The target is serine O-acetyltransferase from the Terrabacteria group, possibly a single domain of it.

Target sequence: MNAIEHLIGFRNSIPKPFRRFITFLIQLYGADIPQTTQIGRNVRFPHNATGTVLHPNVVIKENCVIYQNVTIGRSDVEKPFTGDFELVIEEGCIVGAGAKILAAQGKPLHVGKKSMIGANAVLLCSTGDNEVWAGVPARKVGMRNQGN

Starting minibinder: SYLMAAMINAKIEAIPARLRRQMREEDRLVSELKSSGGKNEKELKAKIAAAGGEISASLKELLVALAQIDAVNDEIEAMNNQ

The two are predicted to dock like this:
Amino acid sequence: MNAIEHLIGFRNSIPKPFRRFITFLIQLYGADIPQTTQIGRNVRFPHNATGTVLHPNVVIKENCVIYQNVTIGRSDVEKPFTGDFELVIEEGCIVGAGAKILAAQGKPLHVGKKSMIGANAVLLCSTGDNEVWAGVPARKVGMRNQGN
Amino acid sequence: SYLMAAMINAKIEAIPARLRRQMREEDRLVSELKSSGGKNEKELKAKIAAAGGEISASLKELLVALAQIDAVNDEIEAMNNQ
Repeated sequence: MNAIEHLIGFRNSIPKPFRRFITFLIQLYGADIPQTTQIGRNVRFPHNATGTVLHPNVVIKENCVIYQNVTIGRSDVEKPFTGDFELVIEEGCIVGAGAKILAAQGKPLHVGKKSMIGANAVLLCSTGDNEVWAGVPARKVGMRNQGN
Repeated sequence: SYLMAAMINAKIEAIPARLRRQMREEDRLVSELKSSGGKNEKELKAKIAAAGGEISASLKELLVALAQIDAVNDEIEAMNNQ
């Protein structure tokens, strides 16, 4: 586990008044990972999440790998936040370096279980499970673990 | 070396546990101060300040240990990729 992974886990284990100090330490690493962002167990952040920005209301399920320079948040940035925002990275996903996963309010976005989002991809809609998506805008380009 | 990694990992497991105890104790002292109605205020404030100092020292130790483990993990990864 790297420093960011330890800090995220530690932040969840301490009383709430102290959590903002740990959030500040995470920011010194160059990552924006709010204490309200729900991060499941065994989520990895290679390169100490350098340049990664996560929206406060994003949910990242267990066993995901979120590479550096990833943005997961809102596409409708010109509109006020209403709270009608749902973005979930289901368990076991890999989000490649520099990927942007962007949801509009009122349009839930789920990245299906064990899916892979390619480096520098811009994903604007939900995926199924075990899918590989790449490009700008991202499109399905294959499947993961398509056994014979 | 792998021995150095094991020693640093032991610190990274121990320091968070100590910090949790220290933070819970400060929380308890703050709650006691709020419920005291001013009774023992000077003593409680002094204990809270001391607890804050212990937390700050333990946080500094954690940061040093985290920087050390990142460097060692990078070294081990490089050797395994030979």

All structures and outcomes described here are computed, and none has been measured.

## Variant 1

Binder Leu19 and Leu62 rest against target Phe10, while Leu59 grazes target Ile22. What does L19E + L59I + L62A do?

Prediction: A loss, with no reliable pose. Charging one leucine and shortening another probably deprives Phe10 of nonpolar cover. The starting design remains the incumbent.

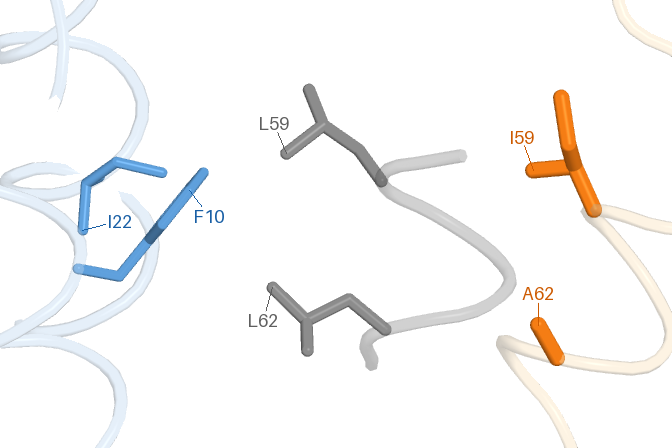
L62A and L59I near target Phe10 and Ile22, overlaid on the earlier pose, with old side chains gray, new ones orange and target residues blue. Only one of the repeated predictions is pictured each time, with dashes for its possible hydrogen bonds; the discussion ignores those that don't recur across predictions.

## Variant 2

Binder Ile8, in helix 1, has no lasting contact with the target. Does I8V matter?

Prediction: The modelled interface improves, and this variant becomes the incumbent. Valine makes no steady contact either, so contacts do not explain the gain.

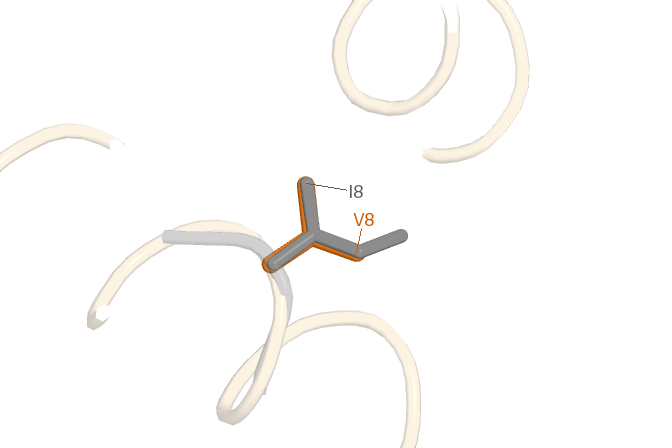
I8V, with no target residue close enough to draw.

## Variant 3

Binder Leu19 meets target Phe10, Asp27 brushes target Pro15 and Pro17, and Leu63 lies against target Leu25. How does L19Q + D27E + L63F fare?

Prediction: Predicted binding is sharply reduced, and the pose is uncertain. A polar amide beside Phe10 or extra bulk beside Leu25 could be responsible.

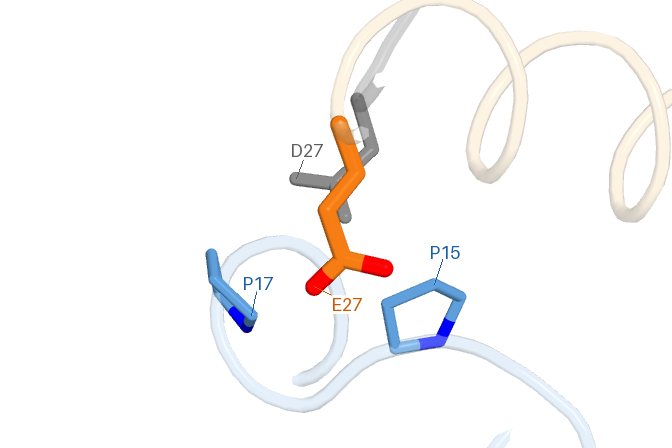
D27E beside target Pro15 and Pro17.

## Variant 4

In binder helix 1, Glu26 leans on target Phe18, while Ala5 and Lys34 make no steady contact. What follows from A5R + E26Q + K34E?

Prediction: The modelled interface deteriorates, leaving no dependable pose. All three substitutions alter charge, but contacts do not reveal which matters.

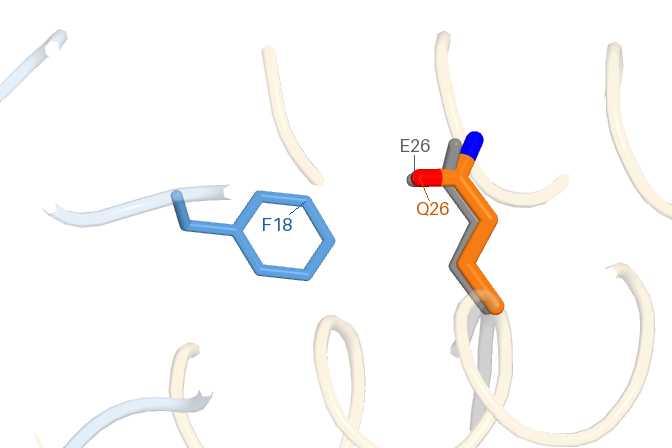
E26Q beside target Phe18.

## Variant 5

Binder Pro16 touches target Phe10, Leu59 now sits against target Phe21, and Lys11 has no steady partner. What about K11R + P16K + L59F?

Prediction: A large gain, and all three substitutions enter the incumbent. Lys16 keeps the Phe10 contact and hydrogen-bonds to target His6, as binder Asn9 now does too. Phe59 packs against target Ile22 and Leu25, while Arg11 stays unengaged. Added polar bonds and fuller nonpolar packing may both contribute.

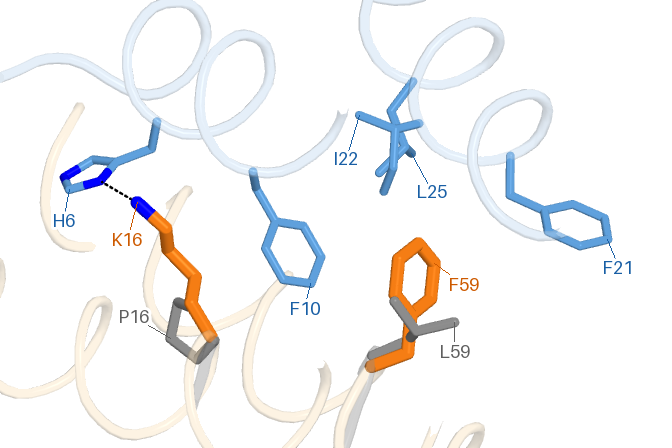
P16K and L59F among target His6, Phe10, Phe21, Ile22 and Leu25.

## Variant 6

Binder Leu19 packs against target Phe10. What does L19M do on its own?

Prediction: Predicted binding is essentially unchanged, so the incumbent stays. Methionine keeps the contact, plausibly because it is similarly sized and nonpolar. Elsewhere, binder Arg24 loses target Pro15 and binder Phe59 loses target Ile22.

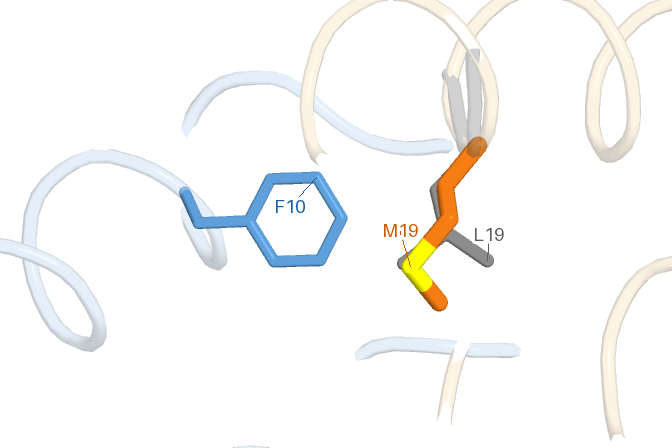
L19M against target Phe10.

## Variant 7

Binder Asp70, in helix 2, hydrogen-bonds to target Asn48 and the backbone of target Ala3. What happens with D70L?

Prediction: This single substitution is predicted to impair binding severely. Leucine only skims Asn48, and both hydrogen bonds disappear. Its hydrocarbon side chain cannot satisfy those polar partners, which likely explains the loss.

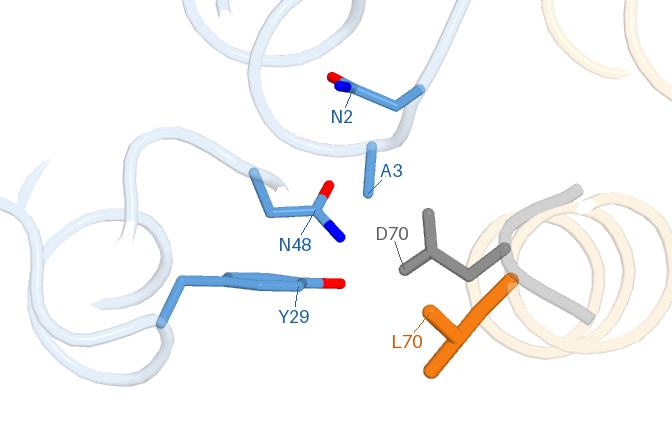
D70L near target Asn2, Ala3, Tyr29 and Asn48.

## Variant 8

Binder Asp27 grazes target Pro15 and Pro17, Leu63 contacts target Leu25, and Leu66 nestles among target Ala3, His6 and Leu7. Where does D27E + L63E + L66Y lead?

Prediction: A large loss, and the pose shifts. Glu27 meets Pro15, Glu63 lies against target Leu25 and Leu28, and Tyr66 keeps Ala3 and Leu7. Despite new packing elsewhere, binder residues 9, 12, 16 and 66 all lose His6. Tyrosine's bulk or a charge among leucines may displace the binder.

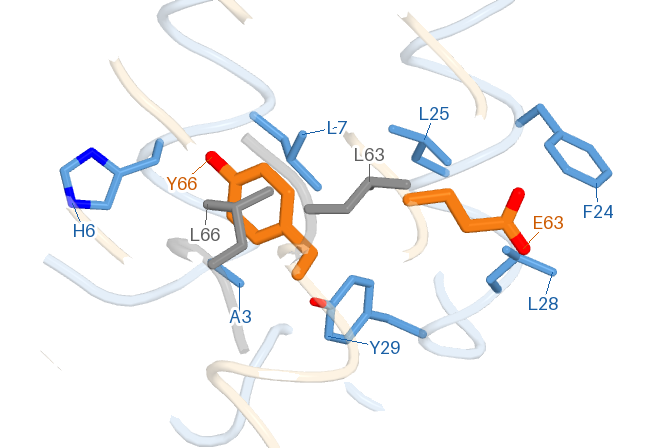
L66Y and L63E near target Ala3, His6, Leu7, Leu25 and Leu28.

## Variant 9

Binder Glu13 brushes target His6, Leu19 meets target Phe10, and Asp70 bonds to target Ala3 and Asn48. What comes of E13L + L19M + D70M?

Prediction: The modelled interface deteriorates badly, with no trustworthy pose. Since L19M alone is neutral, suspicion falls mainly on replacing the hydrogen-bonding Asp70, though E13L may contribute.

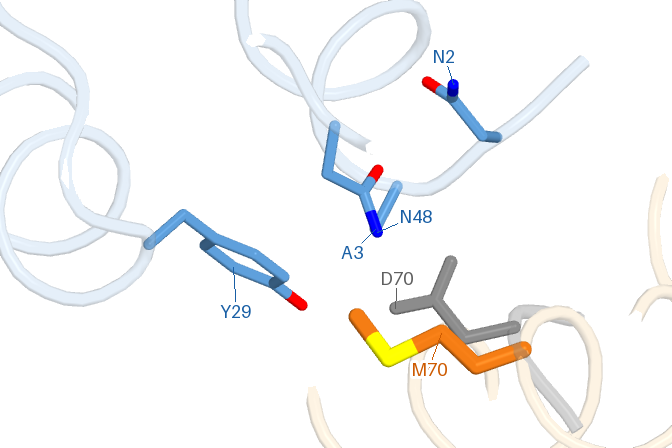
D70M overlaid on the earlier pose near target Ala3 and Asn48.

## Variant 10

Binder Arg20 hydrogen-bonds to target Ser13, and Asn73 to the backbone of target Met1. Leu66 contacts target Ala3, His6 and Leu7. How does R20Q + L66Q + N73L compare?

Prediction: Predicted binding is greatly reduced, and no convincing pose emerges. The variant alters two hydrogen-bonding residues and makes a packing position polar, any of which could be costly.

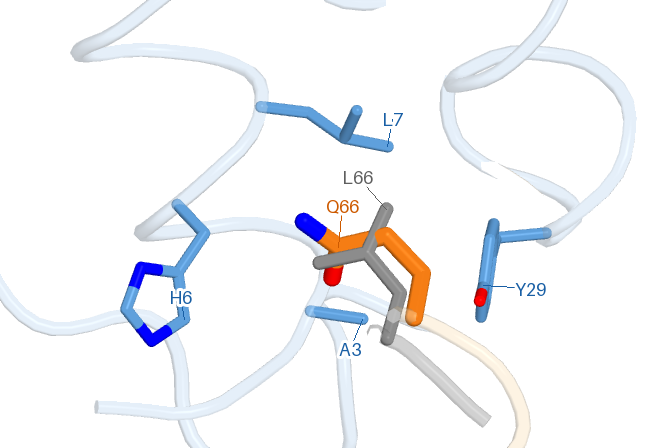
L66Q near target Ala3, His6, Leu7 and Tyr29.

## Variant 11

Binder Met23 spans target Phe10, Ile14, Pro15 and Phe18. Leu19 also touches Phe10, and Glu77 skims target His47. What is the effect of L19F + M23F + E77D?

Prediction: The loss is large. Phe19 retains Phe10, but Phe23 loses it and Asp77 has no steady partner. Binder Glu26 and Ile55 also leave Phe18, and Arg24 leaves Pro15. Rigid rings may fit this patch less well than the more adaptable chains they replace.

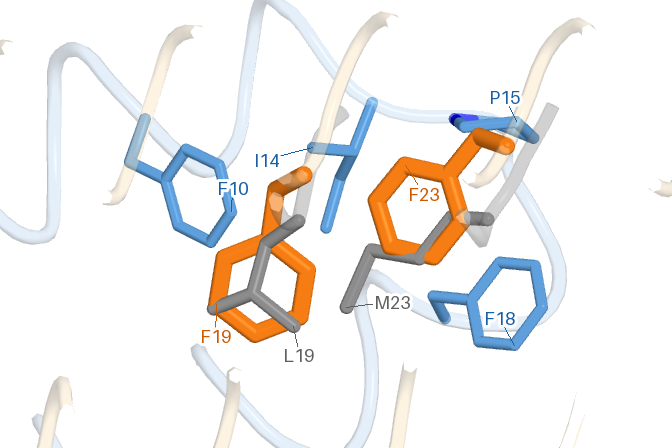
M23F and L19F against target Phe10, Ile14, Pro15 and Phe18.

## Variant 12

Binder Glu13 grazes target His6, Arg24 rests on target Pro15, and Leu66 meets target Ala3, His6 and Leu7. What does E13K + R24K + L66F bring?

Prediction: Predicted binding is reduced. Lys24 and Phe66 keep their partners, while Lys13 has none. Binder Phe59 gains target Phe21, but Leu62 and Leu63 lose target Phe10 and Leu25, respectively. The larger ring at 66 may nudge helix 2 away.

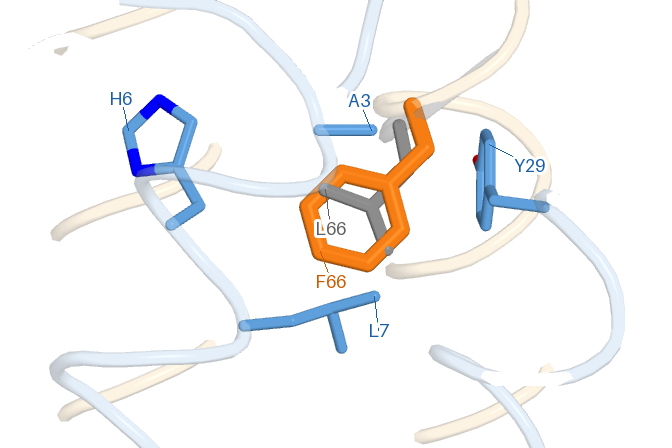
L66F near target Ala3, His6, Leu7 and Tyr29.

## Variant 13

Along binder helix 2, Phe59 covers target Ile22 and Leu25, Leu66 contacts target Ala3, His6 and Leu7, and Asp70 bonds to Ala3 and target Asn48. What results from F59K + L66Q + D70Y?

Prediction: A heavy loss, without a credible pose. Two nonpolar contacts turn polar and a small hydrogen-bonding residue turns bulky, probably weakening the helix's hold in several places.

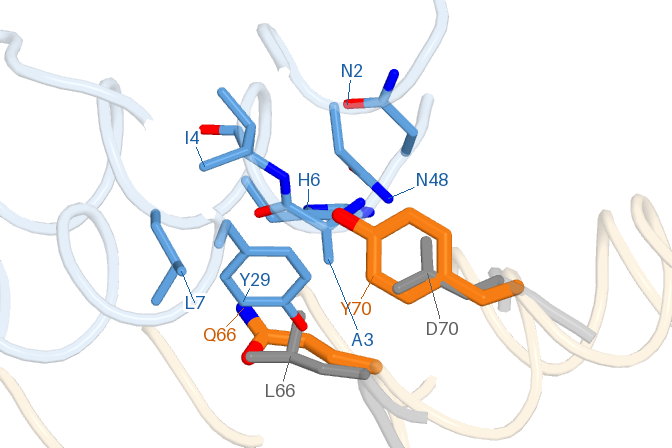
D70Y and L66Q overlaid on the earlier pose near target Ala3, His6, Leu7 and Asn48.

## Variant 14

Binder Glu26 touches target Phe18, Ala57 has no steady contact, and Asp70 bonds to target Ala3 and Asn48. Does E26F + A57P + D70N change things?

Prediction: Predicted binding is about the same, and the incumbent stands. Phe26 keeps Phe18, Pro57 is unengaged, and binder Arg20 gains target Ile14. Asn70 bonds to target Tyr29 and Asn48, suggesting that a small polar side chain can serve here without a charge.

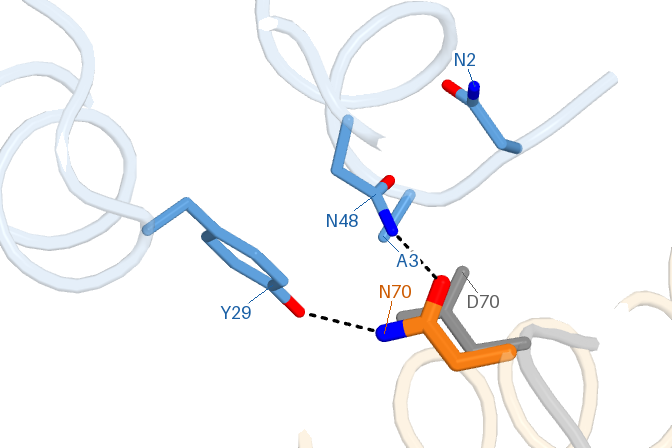
D70N near target Asn2, Ala3, Tyr29 and Asn48.

## Variant 15

Binder Leu19 contacts target Phe10, Arg20 bonds to target Ser13, and Asp70 to target Ala3 and Asn48. What should we expect from L19F + R20W + D70M?

Prediction: The combination is predicted to impair binding strongly, and its pose is unreliable. Position 70 again loses its polar group, and two new rings may crowd helix 1.

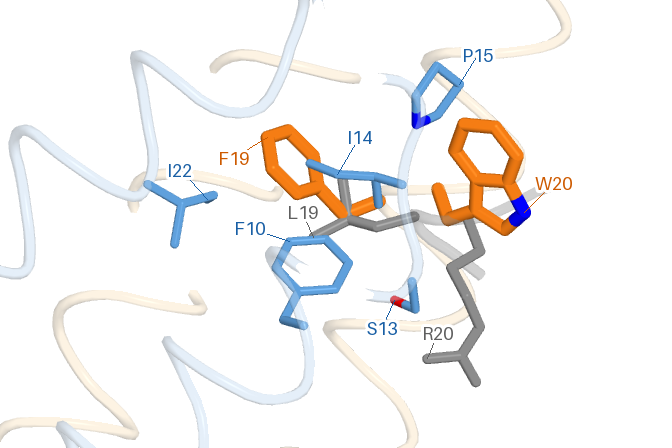
R20W and L19F near target Phe10, Ser13, Ile14, Pro15 and Ile22.

## Variant 16

Binder Glu26 lies against target Phe18, Asp27 just reaches target Pro15 and Pro17, and Val64 has no steady contact. How does E26Y + D27M + V64P perform?

Prediction: A gain, and all three substitutions join the incumbent. Tyr26 keeps Phe18, Met27 packs against both prolines and Phe18, and Pro64 makes no steady contact. Binder Phe59 gains target Phe21, while Arg24 loses Pro15 and Leu62 loses target Phe10. Removing two acids from a nonpolar patch plausibly helps, though no substitution is isolated.

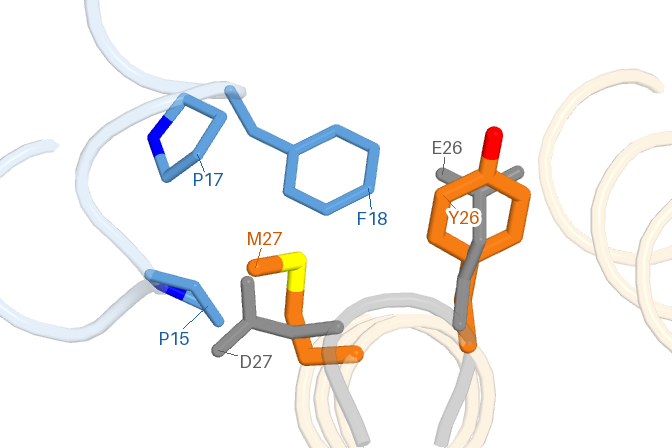
D27M and E26Y against target Pro15, Pro17 and Phe18.

## Variant 17

Binder Asn9 hydrogen-bonds to target His6, Arg11 has no steady partner, and Met27 covers target Pro15, Pro17 and Phe18. What does N9E + R11K + M27A do?

Prediction: There is no appreciable change, so the incumbent remains. Glu9 keeps His6 and adds a bond to the backbone of target Met1, while Lys11 and Ala27 make no steady contact. Either the new bond offsets the lost packing, or that packing matters little.

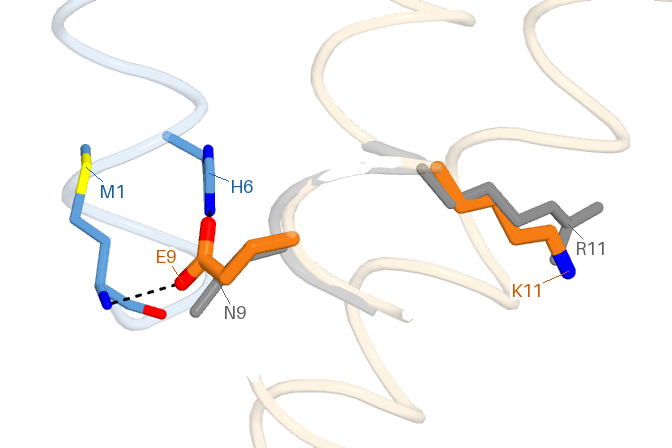
N9E and R11K with target Met1 and His6.

## Variant 18

Binder Ile12 packs against target His6, Met23 spans target Phe10, Ile14, Pro15 and Phe18, and Asn73 bonds to the backbone of target Met1. What follows from I12S + M23N + N73M?

Prediction: The modelled interface deteriorates sharply, and the pose is in doubt. Smaller polar residues at 12 and 23 probably sacrifice packing, and methionine is a poor replacement for asparagine's hydrogen-bonding amide.

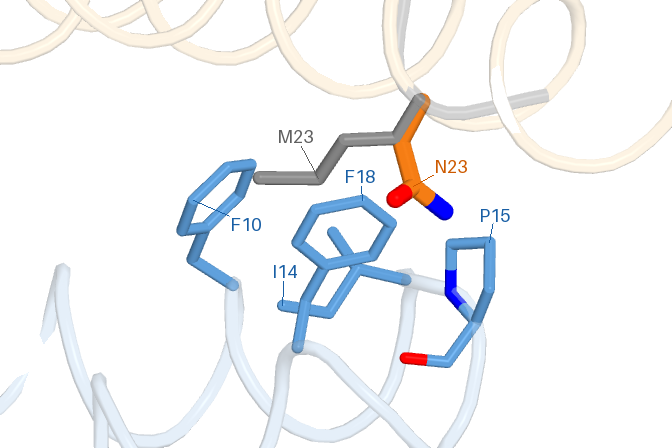
M23N overlaid on the earlier pose near target Phe10, Ile14, Pro15 and Phe18.

## What the target wants

The best design is variant 16, carrying I8V + K11R + P16K + E26Y + D27M + L59F + V64P. Its interface is confidently modelled, and its predicted binding is far better than the starting design's.

Final sequence: SYLMAAMVNARIEAIKARLRRQMREYMRLVSELKSSGGKNEKELKAKIAAAGGEISASFKELLPALAQIDAVNDEIEAMNNQ

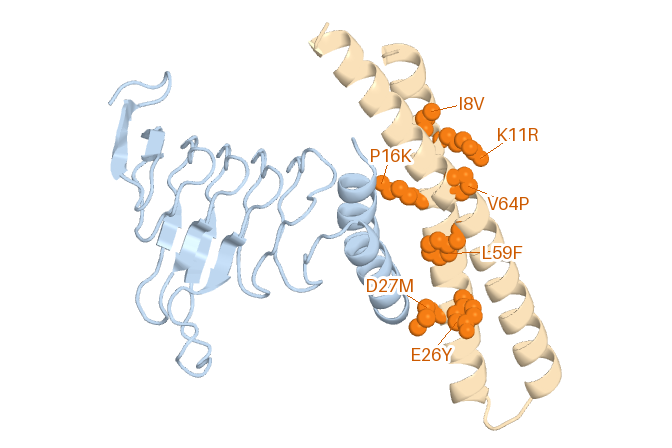
The final complex, with the target pale blue, the binder pale orange and side chains that differ from the start as orange spheres.

The predictions favor nonpolar cover for the target's hydrophobic face. On the binder, that means leucine or methionine at 19 against target Phe10, and flexible Met23 reaching from Phe10 to Phe18. Binder Tyr26, Met27 and Ile55 surround Phe18, though Met27 may be dispensable. Binder Phe59 covers target Phe10, Phe21 and Ile22, Leu63 meets target Leu25, and Leu66 fits among target Ala3, His6 and Leu7.

They also favor hydrogen bonds around that packing. Binder Asn9, Glu13 and Lys16 bond to target His6, with Ile12 packed alongside, while Arg20 bonds to target Ser13 and Asn73 to the target Met1 backbone. The clearest preference is for a small polar residue at binder position 70, aspartate or perhaps asparagine, facing target Asn48.

The predictions argue against nonpolar or bulky residues at 70. They also disfavor polar or aromatic replacements at binder positions 19, 23, 63 and 66, although that evidence comes only from combined substitutions.